# Reshaping a minibinder against RuvX

The target, Holliday junction resolvase RuvX from a Bacillota bacterium: MDEGRNINVIAIDPGTDKCGLAVLDGDGQVCLQEVVAAESAVQRVAEVAKRYAPAVLVVGDRTGSRRFLEVLSREGITQLVKKIEAVDEHLTSEEARRRYLERRRKRSLIYRLIPLGMQVPDRPYDDYVAVILAERYLRERAKRVQ

The starting binder, 73 residues long: GELERLAAFLREFLPGLRAEMRQMDAEKEEYLENGPPRPDAPSPEQYERERAEHPAVERLFERLLREVEEALA

This is the structural model for those sequences.
């Protein structure tokens, strides 16, 4: 019970070129979010797992996630985290896109002049997908204790 | 009228845009020296991309303001 609320959540959205990575604390506050090159993802997860221990690792459940989970196990990530769990990635990309665009709009007078529906992202937003995956994990965990 | 409202908007917008350009430059420098000030802070590369649009918009709006002021004269 108490261990769950003191455990950080690391989330990764694996992809072929880029991965989204995020760390949330047990209260849902974002401690880190970044886009990581796919070839560096496992190393970066290991670094983050050590820095933010104790943590659980959450992986998106889309295409390729099973292979990614196998790589994490072989590379010893299971020794650095409390557990590794797959989380539903349904509709995360649409929400992540919206969060990114709204955040950019808040910091830019130019983008405030353009209707949000006409805007397109100018960078990958996989880091926001990772945040959403971690939030979904925390929401599901909260439901289990009710 | 409408031209007067447009001139008022442009007179307010341009100093704000210039202040925003300075703020973006300062935030990028802070990021490079001390890392991201917050988890969702734009990367230095993202600051550069977003910042690159500002001079062209500034020049366009400065020209527009001059034209509106001439029309009101």
């Amino acid at each position: 019970m108490d261990e769950g609320r003191n455990i950080n959540v690391i989330a990764i959205d694996p992809g072929t070129d880029k991965c989204g990575l995020a760390v949330l604390d047990g209260d849902g506050q974002v401690c880190l979010q970044e886009v990581v090159a796919a070839e560096s993802a496992v190393q970066r997860v290991a670094e983050v797992a050590k820095r933010y221990a104790p943590a659980v690792l959450v992986v998106g459940d889309r295409t390729g996630s099973r292979r990614f989970l196998e790589v994490l196990s072989r590379e010893g990530i299971t020794q650095l985290v409390k557990k590794i769990e797959a989380v539903d990635e349904h509709l995360t990309s649409e929400e992540a896109r919206r969060r990114y665009l709204e955040r950019r709009r808040k910091r830019s007078l130019i983008y405030r002049l353009i209707p949000l529906g006409m805007q397109v992202p100018d960078r990958p937003y996989d880091d926001y997908v990772a945040v959403i995956l971690a939030e979904r994990y925390l929401r599901e965990r909260a439901k289990r204790v009710q | 009228g409408e031209l007067e409202r447009l001139a008022a908007f442009l007179r307010e917008f341009l100093p704000g845009l210039r202040a925003e350009m300075r703020q973006m430059d300062a935030e990028k420098e802070e990021y490079l020296e001390n890392g991201p000030p917050r988890p969702d802070a734009p990367s230095p590369e993202q600051y550069e991309r977003e910042r690159a649009e500002h001079p062209a918009v500034e020049r366009l709006f400065e020209r527009l303001l001059r034209e509106v002021e001439e029309a009101l004269a």

The site centered on the target's Leu109, Ile110 and Leu113, a hydrophobic patch met by two binder helices. The loop between those helices reached toward the target's Val30 to Gln33 and its Arg103, while the second helix also met the target's Arg107 and Asp122.

The structures and outcomes here all came from computation, with nothing measured at the bench. Each variant was compared with the parent, meaning the best design up to that point.

## The helices and their surroundings

We began with Glu48Ala, in the binder's second helix, where the glutamate had no steady contact with the target. The replacement was predicted to be harmful. The variant could not be placed confidently on the target, and no lost contact explained why.

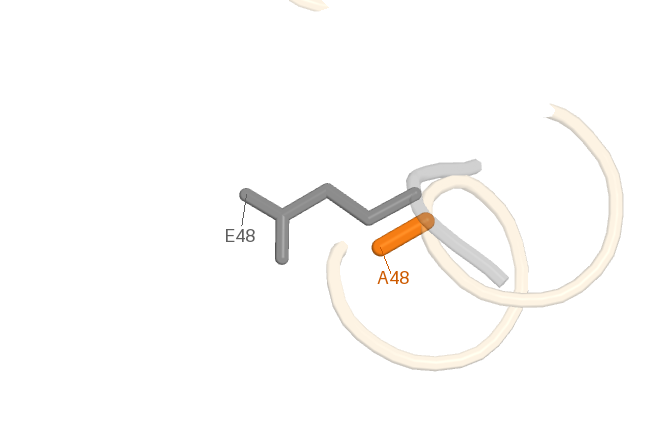
Glu48Ala with no target residue nearby, in the colors used for the close-ups: old side chain gray, new one orange, target residues blue. Only one of the repeated predictions is pictured each time, with dashes for its possible hydrogen bonds; the text goes by what most predictions agree on, which may be fewer bonds.

Next came Glu20Tyr+Asp40Glu. In the first helix, Glu20 lay against the target's Ser108 and Leu109 and hydrogen-bonded to the Leu109 backbone. In the loop, Asp40 touched the target's Gln33 and formed a salt bridge with its Arg103. The variant was inferior by the score, and its position became uncertain. Either a bulky ring or a longer acid could have upset a closely fitted polar contact.

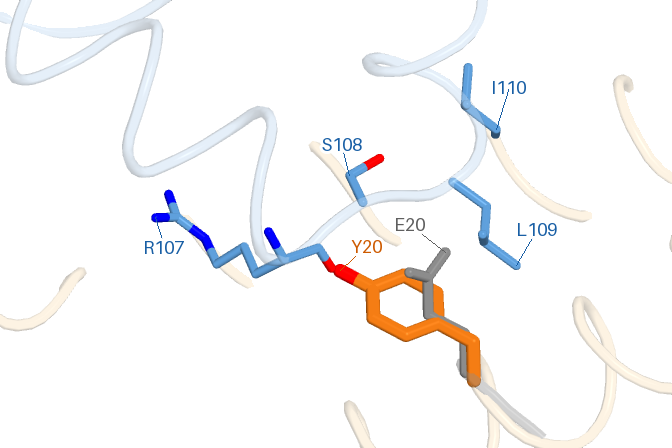
Glu20Tyr, overlaid on the parent's pose beside target residues Arg107 to Ile110.

Arg5Ala+Asn34Gly changed a first-helix residue and a loop residue, neither in steady touch with the target. This pair was predicted to be helpful and became the parent. The new residues made no lasting contact either. Alanine suits helices and glycine eases turns, so the benefit may have lain in the binder's own fold.

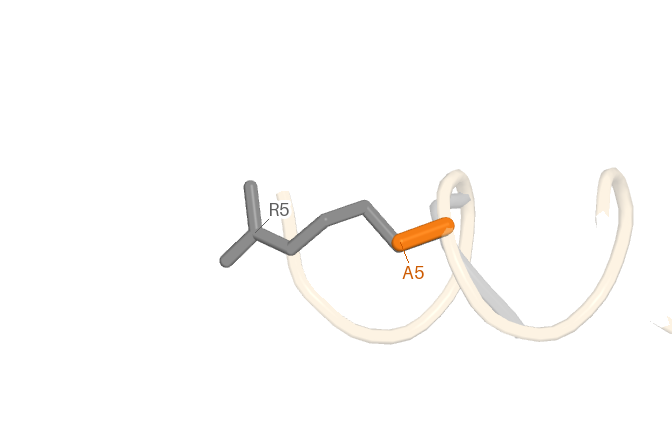
Arg5Ala, with the old binder overlaid on the new pose and no target residue nearby.

Now consider Glu53Met, in the second helix, where the glutamate leaned on the target's Tyr111 and hydrogen-bonded to it. By the score this variant was superior, and it was carried forward. Methionine gave up the hydrogen bond but stayed against Tyr111 and also reached the target's Ile110. A flexible, nonpolar side chain probably suited this edge of the hydrophobic patch better than a charged one.

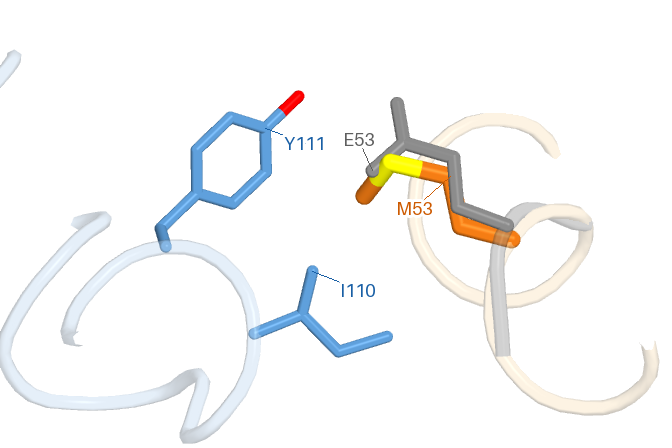
Glu53Met beside the target's Ile110 and Tyr111.

One helical turn away, Arg49Met replaced an arginine that formed a salt bridge with the target's Asp122. It was predicted to be very harmful, leaving no reliable binding pose. Methionine has no charge to offer an aspartate, so the lost pairing was the likely cause.

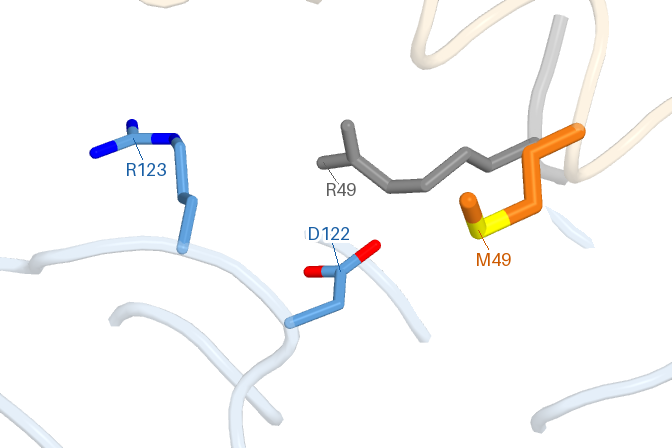
Arg49Met near the target's Asp122 and Arg123.

Gly16Ala+Leu17Trp+Glu50Lys+Val57Thr involved both helices. Gly16 grazed the target's Leu109, while Leu17 and Val57 rested on its Ile110. Glu50 touched the target's Arg104 and paired with its Arg107, though it also sat near the like-charged Asp122. The variant was far inferior by the score and had no dependable placement. Lysine may have repelled Arg107, or tryptophan crowded the patch, but no single replacement could be blamed.

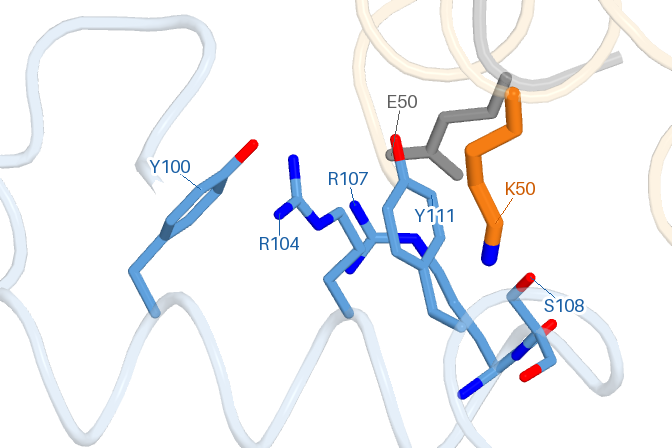
Glu50Lys, overlaid on the parent's pose among the target's Tyr100, Arg104, Arg107, Ser108 and Tyr111.

Glu29Ala removed a first-helix charge that had no regular partner on the target. The prediction was that it helped, so it joined the parent. Alanine also stayed clear of the target, and the contacts offered no explanation.

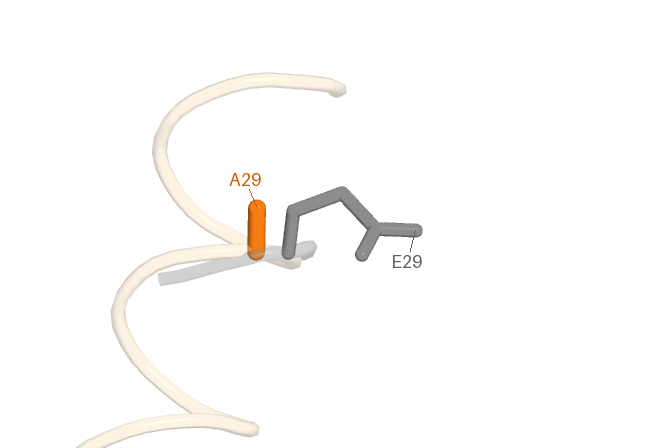
Glu29Ala, with no target residue close enough to draw.

## The connecting loop and nearby helix positions

In Gly16Asp+Asp40Glu+His54Lys+Val57Asp, the starting points were Gly16 at the fringe of the target's Leu109, Asp40 paired with its Arg103, and His54 and Val57 against its Ile110. The combination was predicted to be severely harmful, and no convincing complex emerged. Three new charges around a hydrophobic patch were plausibly costly, because burying a charge strips away its water. The longer acid at position 40 may also have contributed.

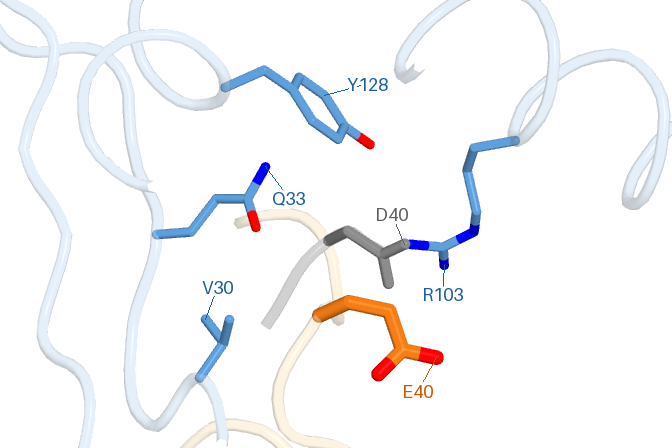
Asp40Glu among the target's Val30, Gln33, Arg103 and Tyr128.

Arg38Tyr replaced a loop arginine that sat close to another positive charge, the target's Arg103. The variant came out far inferior by the score. Tyrosine only brushed Arg103. Removing a repulsion might have been expected to help, and the contacts did not account for the setback.

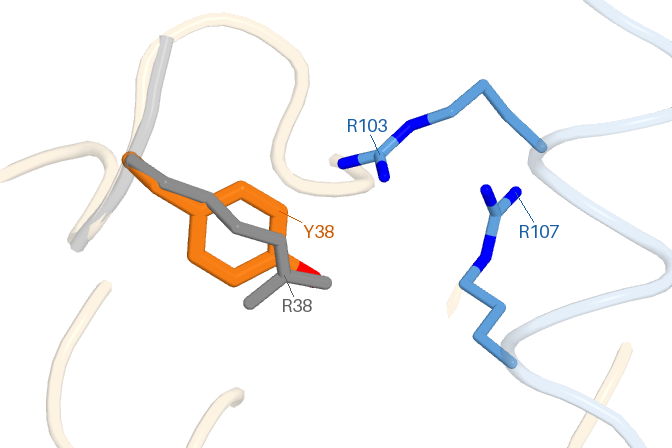
Arg38Tyr near the target's Arg103 and Arg107.

Glu2Arg+Arg38Tyr made that loop replacement beside the target's Arg103 again, and also reversed a first-helix charge that had no steady target contact. Together they were predicted to be helpful, and both were kept. Arg2 found no partner, and Tyr38 still only skimmed Arg103. Elsewhere, the binder's Asp40 gained packing and a hydrogen bond with the target's Tyr128, and its Glu50 came against the target's Tyr111. Adding Glu2Arg had reversed the result, perhaps through an indirect shift in how the binder sat.

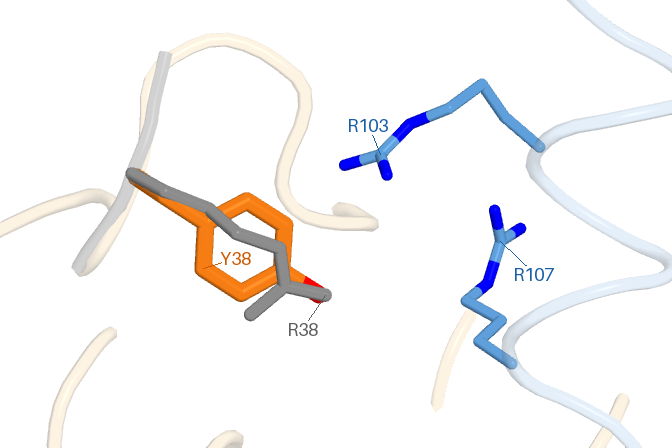
Arg38Tyr in the double variant, with the target's Arg103 and Arg107.

Then came Tyr38Asp+Pro39Tyr+Asp40His+His54Leu. Tyr38 lightly touched the target's Arg103, and Pro39 lay across its Val30, Cys31 and Leu32. Asp40 engaged the target's Gln33, Arg103 and Tyr128, while His54 met its Ile110. The score placed this variant far below the parent, with its pose unresolved. Losing a rigid proline and a well-connected acid could have unseated the loop, although the four effects were not separable.

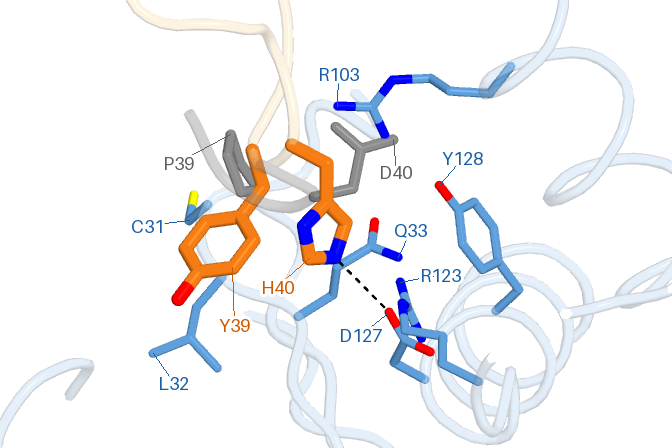
Asp40His+Pro39Tyr, with target residues including Cys31, Leu32, Gln33, Arg103 and Tyr128.

## The binder's surface outside the contact patch

Glu12Arg reversed a charge in the first helix, at a position with no stable target contact. It was predicted to be strongly harmful, and the binder lost its well-defined placement. Nothing in the contacts showed why.

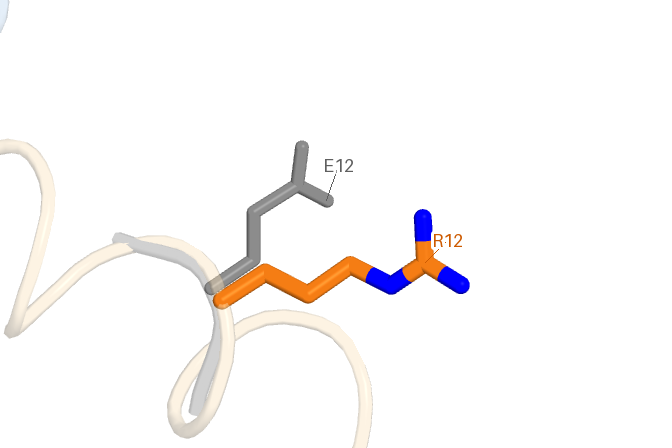
Glu12Arg, overlaid on the parent's pose with no target residue nearby.

Lys28Ala+Ser43Asp altered the first helix and the loop, again where neither residue held on to the target. This variant was much inferior by the score and yielded no trustworthy pose. Both replacements made the binder more negative, but the contacts gave no evidence that this was the cause.

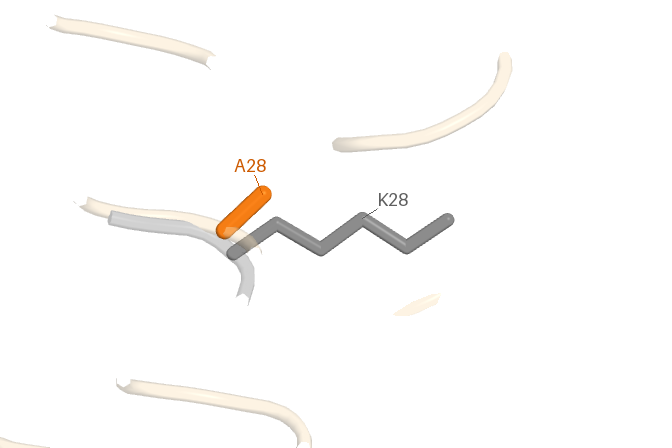
Lys28Ala, overlaid on the parent's pose with no target residue in range.

Glu12Arg+Glu33Arg+Ser43Asp+Pro55Val revisited two of those replacements and added one in each helix. None of the four original residues steadily touched the target. The set proved superior by the score and became the parent.

The new residues likewise made no steady contact. However, the binder's Arg49 gained a hydrogen bond to the backbone of the target's Asp122, while its Glu50 lost packing against the target's Arg104 and Tyr111. Removing a proline may have relaxed the second helix, but that replacement was never tried alone. Notice that Glu12Arg and Ser43Asp had each appeared in a losing variant, so their effects seemed to depend on their company.

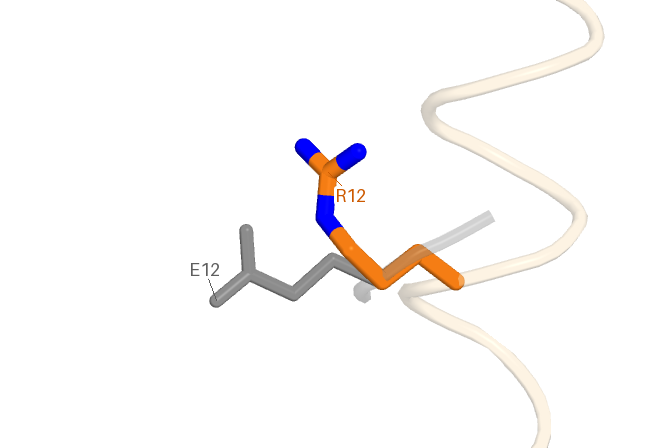
Glu12Arg in the four-replacement variant, with no target residue nearby.

Leu32Glu put an acid in place of a first-helix leucine that lacked steady target contact. It was predicted to be harmless but brought no clear gain, so the parent stayed. The glutamate did not engage the target, although the binder's Gln46 picked up a hydrogen bond to the target's Arg123.

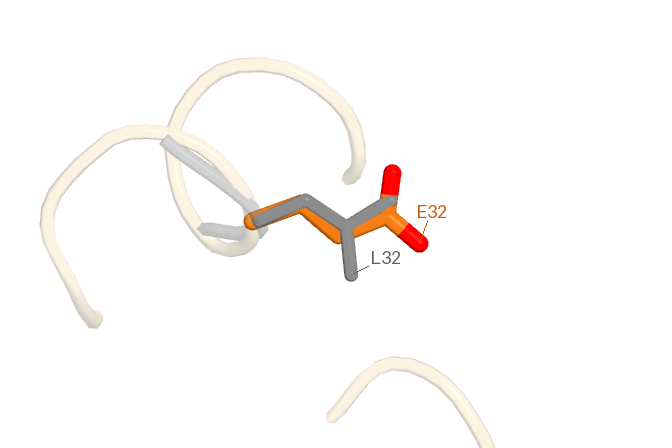
Leu32Glu in the binder, with no target residue close enough to draw.

We returned to Glu48Ala, whose second-helix glutamate still had no steady partner on the target. This time the variant was about level with the parent by the score, and it was not adopted. Alanine made no contact either. Its earlier predicted harm apparently depended on the rest of the sequence.

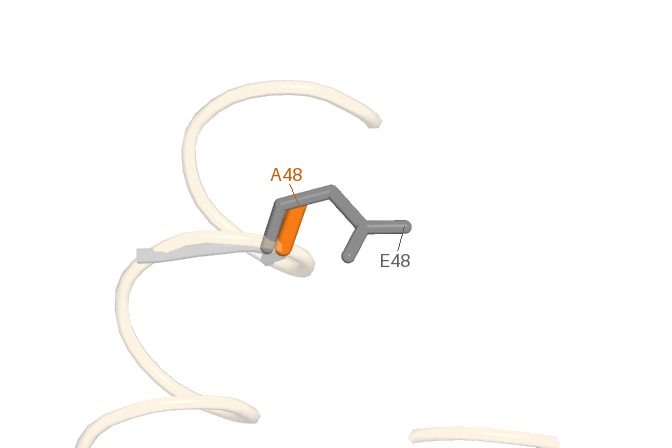
Glu48Ala in the later parent, with no target residue nearby.

## What this target wants from a binder

The best design overall: GRLEALAAFLRRFLPGLRAEMRQMDAEKAEYLRGGPPYPDAPDPEQYERERAMHVAVERLFERLLREVEEALA

It carried Glu2Arg+Arg5Ala+Glu12Arg+Glu29Ala+Glu33Arg+Asn34Gly+Arg38Tyr+Ser43Asp+Glu53Met+Pro55Val. It was far superior to the start by the score, and its interface was predicted with confidence.

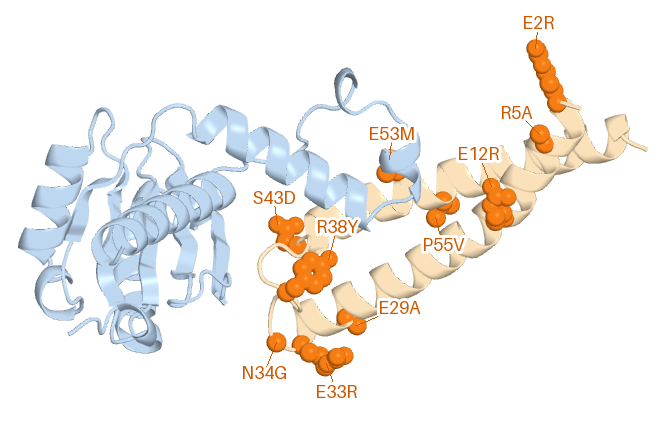
The whole final complex, with the target pale blue, the binder pale orange and side chains that differ from the start as orange spheres.

The predictions favored largely nonpolar cover for the target's hydrophobic patch. The binder's Phe9, Phe13 and Phe61 met Leu113, with Phe13 also on Leu109, and its Leu17, Met53, His54 and Val57 surrounded Ile110. Methionine at position 53, which also reached the target's Tyr111, was the clearest gain at a contact.

Around that patch, they favored keeping matched polar partners: binder Arg49 with target Asp122, Asp40 with target Arg103 and Tyr128, Glu50 with target Arg107, Gln46 with target Tyr100, and Glu20 with the target's Leu109 backbone. The loop's Pro39 and Pro42 lay against the target's Val30 to Leu32 and its Arg107, respectively. Of these binder positions, only 49 was tested alone.

The predictions argued against removing that arginine and, less directly, against rebuilding the loop or bringing charge or much greater bulk onto the hydrophobic patch. Replacements away from the contacts mattered too, but their predicted effects could shift with context, so each was best judged within the full sequence.